# A minibinder against a Mesorhizobium restriction endonuclease

Target, a restriction endonuclease from Mesorhizobium: MTREPEVWTDPERPDDFPEPSETIARLAEATRRFLVSEPDLLEIGVNERTLTHRLAVYIEPYFDQWHTDCEYNRLGEKVKNLPRPEEFTTSPDDTSAITIFPDIIVHRRRTHYNCAVVEVKKSGNSRGVDLDVAKLCGLTAGGDYEYTVGLHLIIDCKNAAVAEVVAYRGGEVDDDLSAFAKGLFVG

Starting binder, 69 residues: HKMTEAERRRYVERLARKFLARRGIKLSEEKVQRMVDAAMKVVSDDPQEIFEIVRKYVSQMYIYILLNQ

Co-folded model of the target and the binder:
């Protein structure tokens, strides 16, 4: 088996590295506690960024050997200055590079251990759904250094409930994990 | 141990080709070299930082490709 480049390697794998189904179960329990504990925030109908950041607070204790981050940008400023993919095609007319950040990640900072990515949407908001899907596909694809599971989580603030959840693995929707997630989040 | 610029460039190119291949992204040799040239302007001597910058750049490229399908 080919090893990673000699210049740099990750530390040893974390002791608590849950399988995708256990990861989903922890996220579902965190989400349940969030929905029960934050009725005022949900009734107010706060914007998605606020919703996402508050949810991340509830996720963190379920992954105590990990870091739960929102819009994590450790190296994003350096990546922002790189040419966009379009610049490798035809046009010399470039706009500023666009940096794409996941809403919530569960990972170990300064390593390549990436456990989960969650994209959060309010029920009825169709804005940016295609971007959410592209992020979930892109962030779970590409092998050992990408997120082991991704969730598209749709929150119905009015009813303090999960309207929809879709699980991503290996760069695509995983129907079995999605059915499992739906049973935990919606049911 | 500090990498020379030549060592750093070889590492950047190796990573770029690895991550592009894992994603099925096919770029001409000219475009690969332009990508490496651009990355060299922003990377440091820290191998972990180099790895993450190149990985994230290819991930961003892949997400853009998916979004425009």
């Amino acid at each position: 088996m080919t090893r990673e480049p000699e210049v740099w390697t990750d530390p040893e794998r974390p002791d608590d590295f849950p399988e995708p189904s256990e990861t989903i179960a922890r996220l579902a329990e965190a989400t349940r506690r969030f929905l029960v504990s934050e009725p005022d925030l949900l009734e107010i109908g706060v914007n998605e960024r606020t919703l996402t950041h508050r949810l991340a607070v509830y996720i963190e204790p379920y992954f105590d050997q990990w870091h739960t981050d929102c819009e994590y940008n450790r190296l994003g400023e350096k990546v922002k200055n790189l040419p966009r993919p379009e610049e490798f095609t035809t046009s010399p007319d470039d706009t500023s590079a666009i940096t794409i950040f996941p809403d919530i990640i569960v990972h170990r900072r300064r390593t390549h251990y990436n456990c989960a990515v969650v994209e959060v949407k309010k029920s009825g908001n169709s804005r940016g759904v295609d971007l959410d899907v592209a992020k979930l596909c892109g962030l779970t694809a590409g092998g050992d250094y990408e997120y082991t599971v991704g969730l598209h989580l749709i929150i119905d603030c009015k009813n303090a409930a999960v309207a929809e959840v879709v699980a991503y693995r290996g760069g695509e929707v995983d129907d079995d994990l999605s059915a499992f997630a739906k049973g935990l989040f919606v049911g | 141990h500090k990498m020379t610029e030549a060592e750093r460039r070889r590492y950047v190119e190796r990573l770029a080709r690895k991550f592009l291949a894992r994603r099925g992204i096919k770029l001409s040799e000219e475009k690969v070299q332009r990508m490496v040239d651009a990355a060299m302007k922003v990377v440091s001597d820290d191998p972990q930082e180099i790895f993450e910058i190149v990985r994230k750049y290819v991930s961003q490229m892949y997400i853009y490709i998916l979004l425009n399908q």

In the starting model, binder helix 3 supplied most of the interface, running from target W8 and H112, past L75 and I100, to the target helix bearing A134 and G138. Binder helix 1 reached target V7 and E146, while helix 2 met P83. All structures and effects on binding described here came from a prediction model, with no laboratory measurement. Each variant was compared with the parent sequence, the best design up to that point.

## Helix 3 and its neighbours

The first variant, A39->L with I63->F, gave a large predicted loss. The model could not place it reliably. Binder A39 had only grazed target L82, whereas I63 had nestled among target I100, A134, K135, G138 and L139. That niche may be sensitive to side-chain shape, although the mutations were not tested separately.

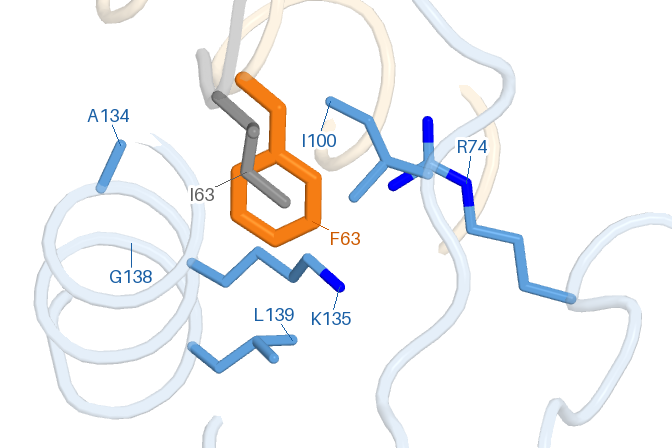
Binder I63->F near target I100, A134 and L139, with the old side chain gray, the new one orange and target residues blue. Here and below, any dashes link polar atoms that lie close in one sampled model; some don't hold up in repeat predictions, and the text doesn't count them.

With E49->A, R55->K and Y57->T, the binder was far less likely to bind, by the model. Its position became uncertain. In the parent, E49 and R55 had formed salt bridges with target K78 and E146, and Y57 had lain against target L82 and P83, hydrogen bonding to the P83 backbone. Alanine removes a charge, lysine alters the geometry of one, and threonine lacks the ring's reach, so any could have contributed.

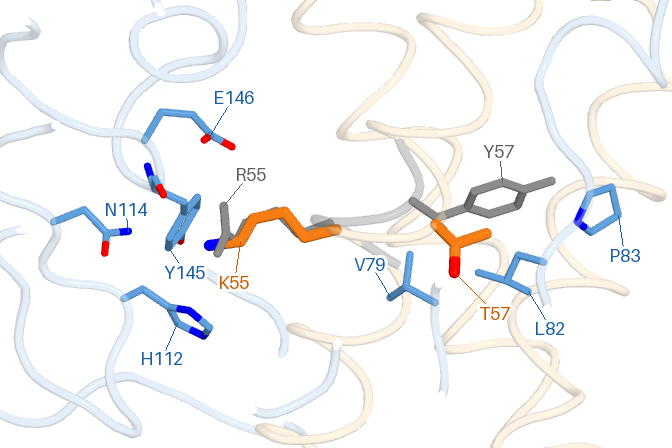
Binder R55->K and Y57->T, overlaid on the parent's pose, with target L82, P83, Y145 and E146.

Predicted affinity was also much lower for R23->Q, F51->R and I63->L. No dependable arrangement emerged. Binder R23 had bridged to target E146 and hydrogen bonded to the G138 backbone, while F51 had rested among target W8, H112 and Y145. Glutamine cannot form that salt bridge, and leucine branches differently from isoleucine, which could matter in the niche around position 63.

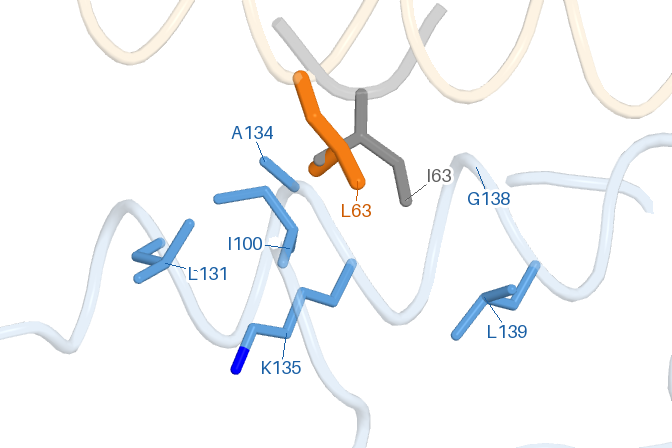
Binder I63->L with target I100, A134, K135 and L139.

The combination R23->I, F51->K and Y57->R was predicted to destabilize the complex severely. Again the model found no convincing fit. Isoleucine cannot reproduce the polar bonds of R23, and two aromatic rings gave way to flexible, charged chains that probably suited their ring-rich and hydrophobic surroundings poorly.

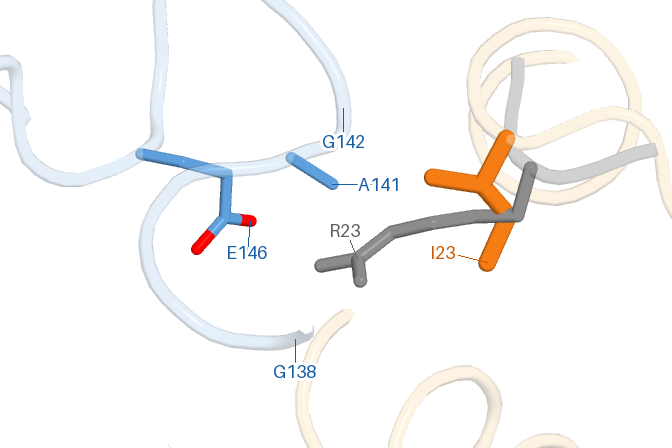
Binder R23->I, superimposed on the parent's pose, with target G138, G142 and E146.

F51->Y with L66->E produced a large predicted loss. The binding geometry was unresolved. Tyrosine kept an aromatic ring at position 51, but glutamate put a charge where leucine had covered target C137. Burying that charge could be costly, though this pair alone could not assign the cause.

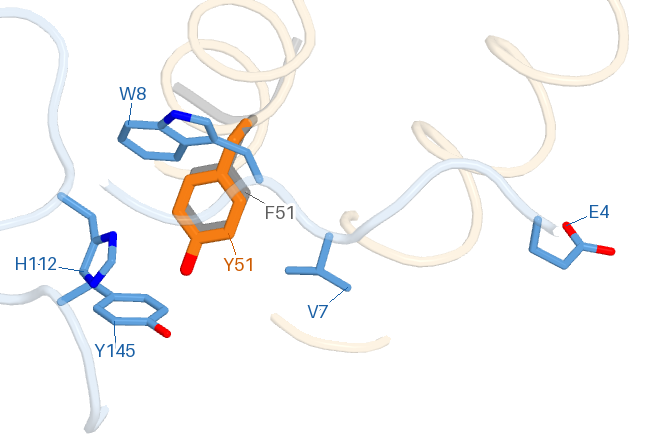
Binder F51->Y with target W8, H112 and Y145.

## The L75 patch and the G142 loop

K18->E with K56->W gave a predicted gain. Binder K56 had scarcely reached target L75, while W56 lay against R74, L75 and L82. Position 18 lost its salt bridge to target E4 and only brushed the target's N-terminus. The broad indole plausibly buried more nonpolar surface, but its effect was not isolated. Both mutations entered the parent sequence.

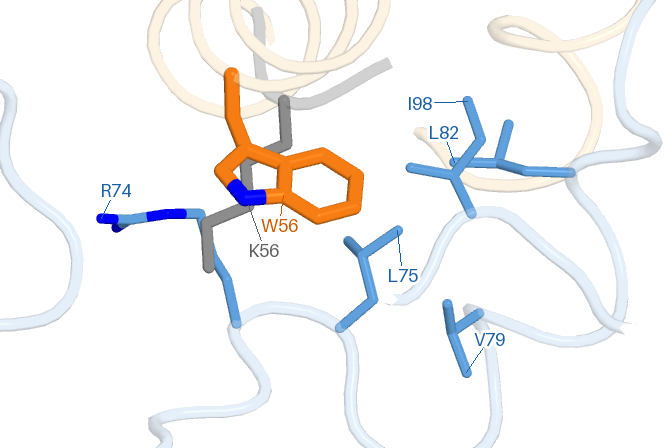
Binder K56->W with target R74, L75 and L82.

Predicted affinity was lower after R22->I and M61->W. Binder R22 had hydrogen bonded to the backbone of target G142 and touched M1 and Y145. Isoleucine contacted G142 and Y145 without that bond. W61 met target P85 more closely than methionine had, which may not have offset the lost polar contact.

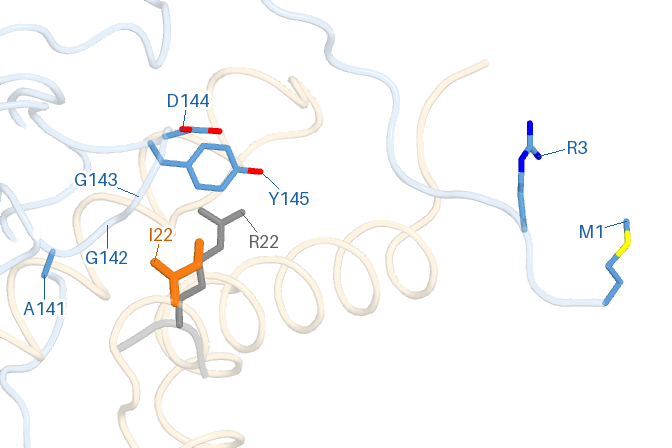
Binder R22->I with target M1, G142 and Y145.

R22->P with V42->L made the binder less likely to bind, by the model. Proline touched target G142 but also lacked the hydrogen bond, and it can distort a helix. Binder V42 had contacted target L75, K78 and L82, whereas the larger leucine retained only L82. Either change could explain the decline.

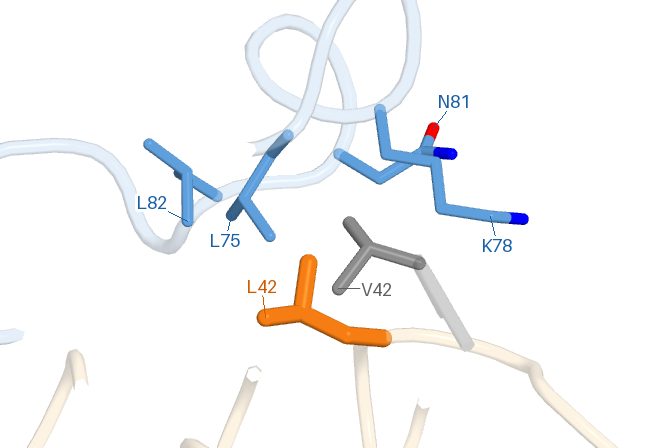
Binder V42->L with target L75, K78 and L82.

A large predicted loss followed R23->F, V42->H and Y62->N. F23 stayed beside target A141, G142 and E146, but without arginine's salt bridge or its hydrogen bonds to the G138 and A141 backbone. H42 exchanged target L75 and K78 for N81, and N62 largely withdrew from G138. The ring at 23 thus occupied the site without, it seems, replacing its chemistry.

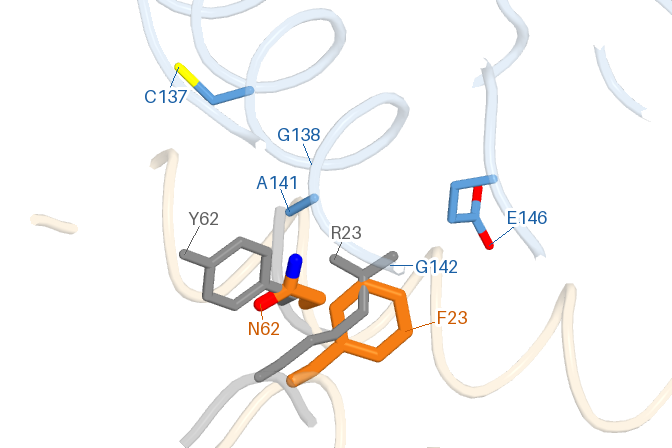
Binder R23->F and Y62->N with target G138, A141, G142 and E146.

## Along the face of helix 3

Together, F51->Y, S59->I and Q60->Y were predicted to stabilize the complex. Y51 kept target W8 and H112 while losing Y145. I59 settled against target L139, which serine had hardly reached. Y60 gave up a hydrogen bond to the target I100 backbone but lay against I100 and P85, so added hydrophobic contact may explain the gain. All three were carried forward. Tyrosine at 51 was evidently tolerated here, casting suspicion on L66->E in the earlier pair.

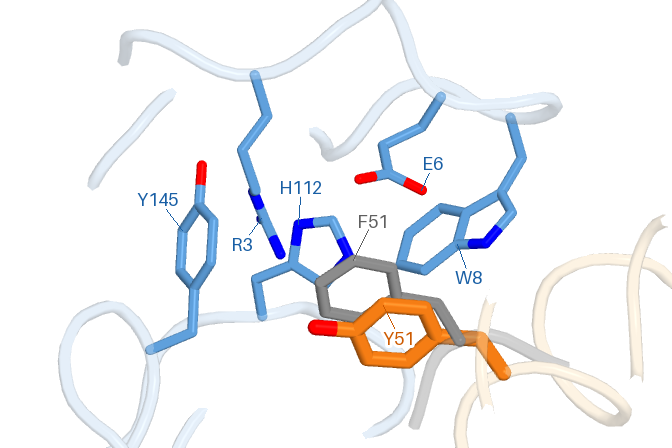
Binder F51->Y with target W8, H112 and Y145.

K31->P with I53->M left predicted affinity essentially unchanged. Position 31 lost its contact with target F88, and methionine touched target L75 as isoleucine had. The F88 contact therefore appeared dispensable here. The parent sequence was retained.

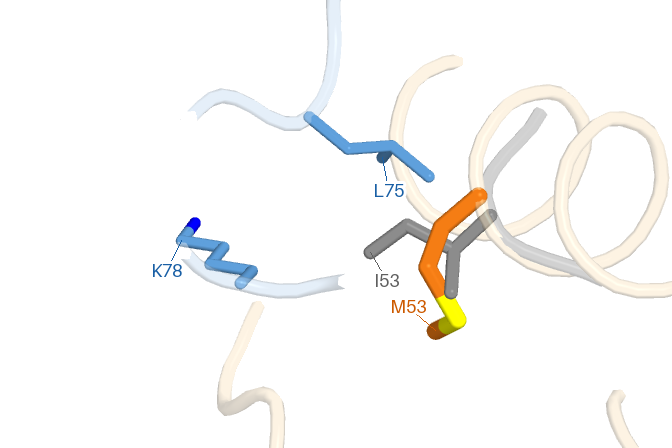
Binder I53->M with target L75 and K78.

For Y11->E, E52->P and N68->E, predicted affinity was far lower. Position 11 lost target V7, and E68 remained near target S91 without asparagine's hydrogen bond. P52 still touched target R74, but proline lacks a backbone NH and may have disrupted the main binding helix.

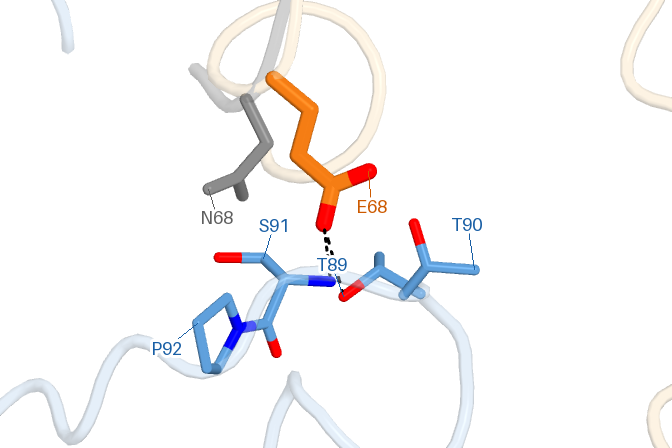
Binder N68->E with target T89, T90, S91 and P92.

Y57->F with I59->Q was predicted to destabilize the complex greatly. Yet F57 kept target L82 and added P83 and F88, while Q59 still met L139, so these contacts did not readily explain the result. A polar amide beside leucine, the missing tyrosine hydroxyl, or the lost salt bridge between binder D46 and target R110 might have contributed.

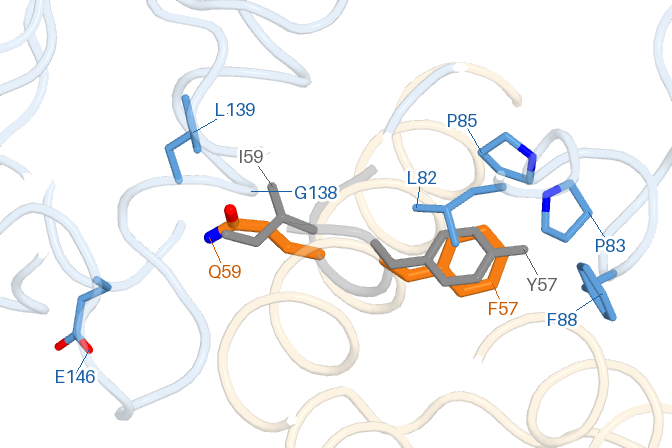
Binder Y57->F and I59->Q with target L82, P83, F88 and L139.

## Around target G138 and E146

R23->K, W56->P and I59->A brought a large predicted loss. The model gave no trustworthy placement. In the parent, W56 had covered target L75, P102 and L139, with I59 also against L139. Both replacements removed hydrophobic bulk, and proline threatened the helix. Lysine preserved the charge at 23 but offered less scope than arginine for bonding to several partners.

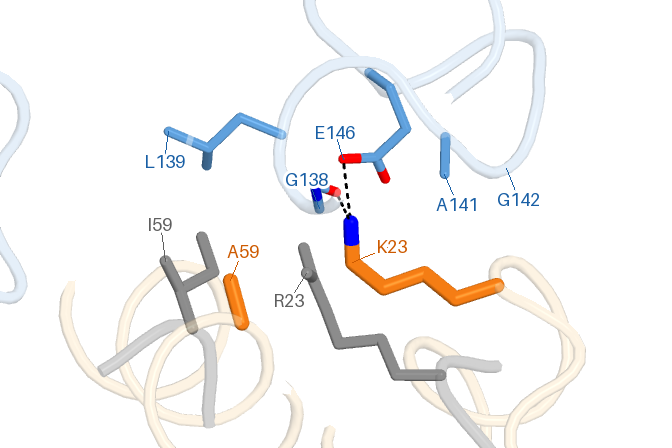
Binder R23->K and I59->A with target G138, L139, A141 and E146.

With A16->V, M61->I and Y62->H, the binder was more likely to bind, by the model. Position 16 had no stable target contact before or after. Position 61 moved from target F88 to R84 and P85, H62 loosened its contact with G138 and A141, and binder W56 gained target F101. A better fit of the compact isoleucine was one possible reason, though the contacts did not settle it. This became the parent sequence.

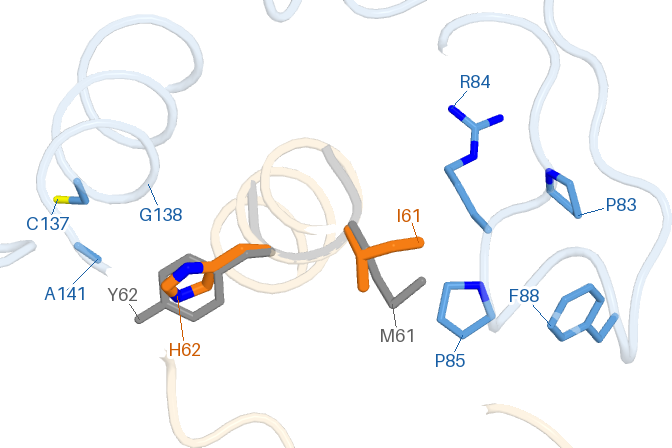
Binder M61->I and Y62->H with target R84, P85, F88, G138 and A141.

R23->Y, V36->I and R55->F made predicted affinity much lower. Y23 hydrogen bonded to target E146 but lost the bonds to the G138 and A141 backbone, and F55 merely rested against E146. Position 36 stayed clear of the target. Both arginine salt bridges to E146 were gone, probably leaving its charge poorly compensated.

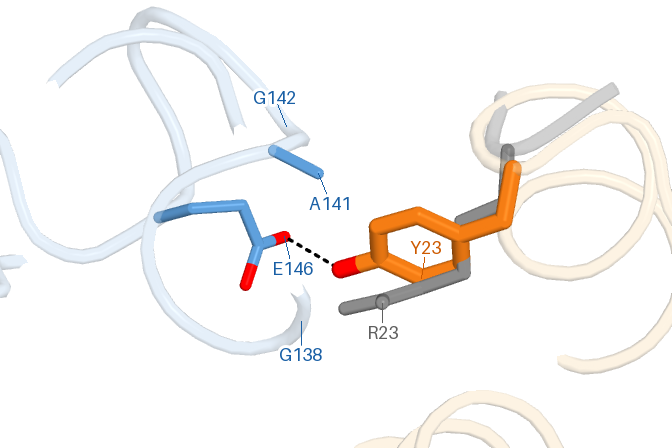
Binder R23->Y with target G138, A141, G142 and E146.

## The interface as a whole

The best design carried A16->V, K18->E, F51->Y, K56->W, S59->I, Q60->Y, M61->I and Y62->H. It showed a large predicted gain over the start, with a confidently modelled interface.

Its sequence: HKMTEAERRRYVERLVREFLARRGIKLSEEKVQRMVDAAMKVVSDDPQEIYEIVRWYVIYIHIYILLNQ

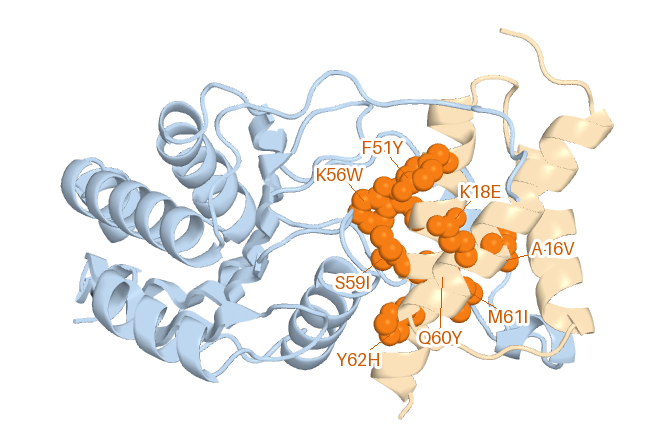
The final complex, with the target pale blue, the binder pale orange and side chains that differ from the start as orange spheres.

Because mutations always came in groups, individual preferences remain inferences. The predictions favor a largely hydrophobic face on binder helix 3: an aromatic at 51 against target W8 and H112, tryptophan at 56 against V79, F101, P102 and L139, and tyrosine at 57 beside L82 and P83. Further along, they favor I59 on target L139, Y60 on I100, I61 on R84 and P85, I63 between I100 and A134, and L66 on C137.

At the polar edge, they favor binder R23 and R55 paired with target E146, with R23 also bonding to the G138 and A141 backbone, and R22 retained beside G142. They argue against replacing these arginines, introducing charges at 51, 57 or 66, reshaping I63, or placing proline within helix 3.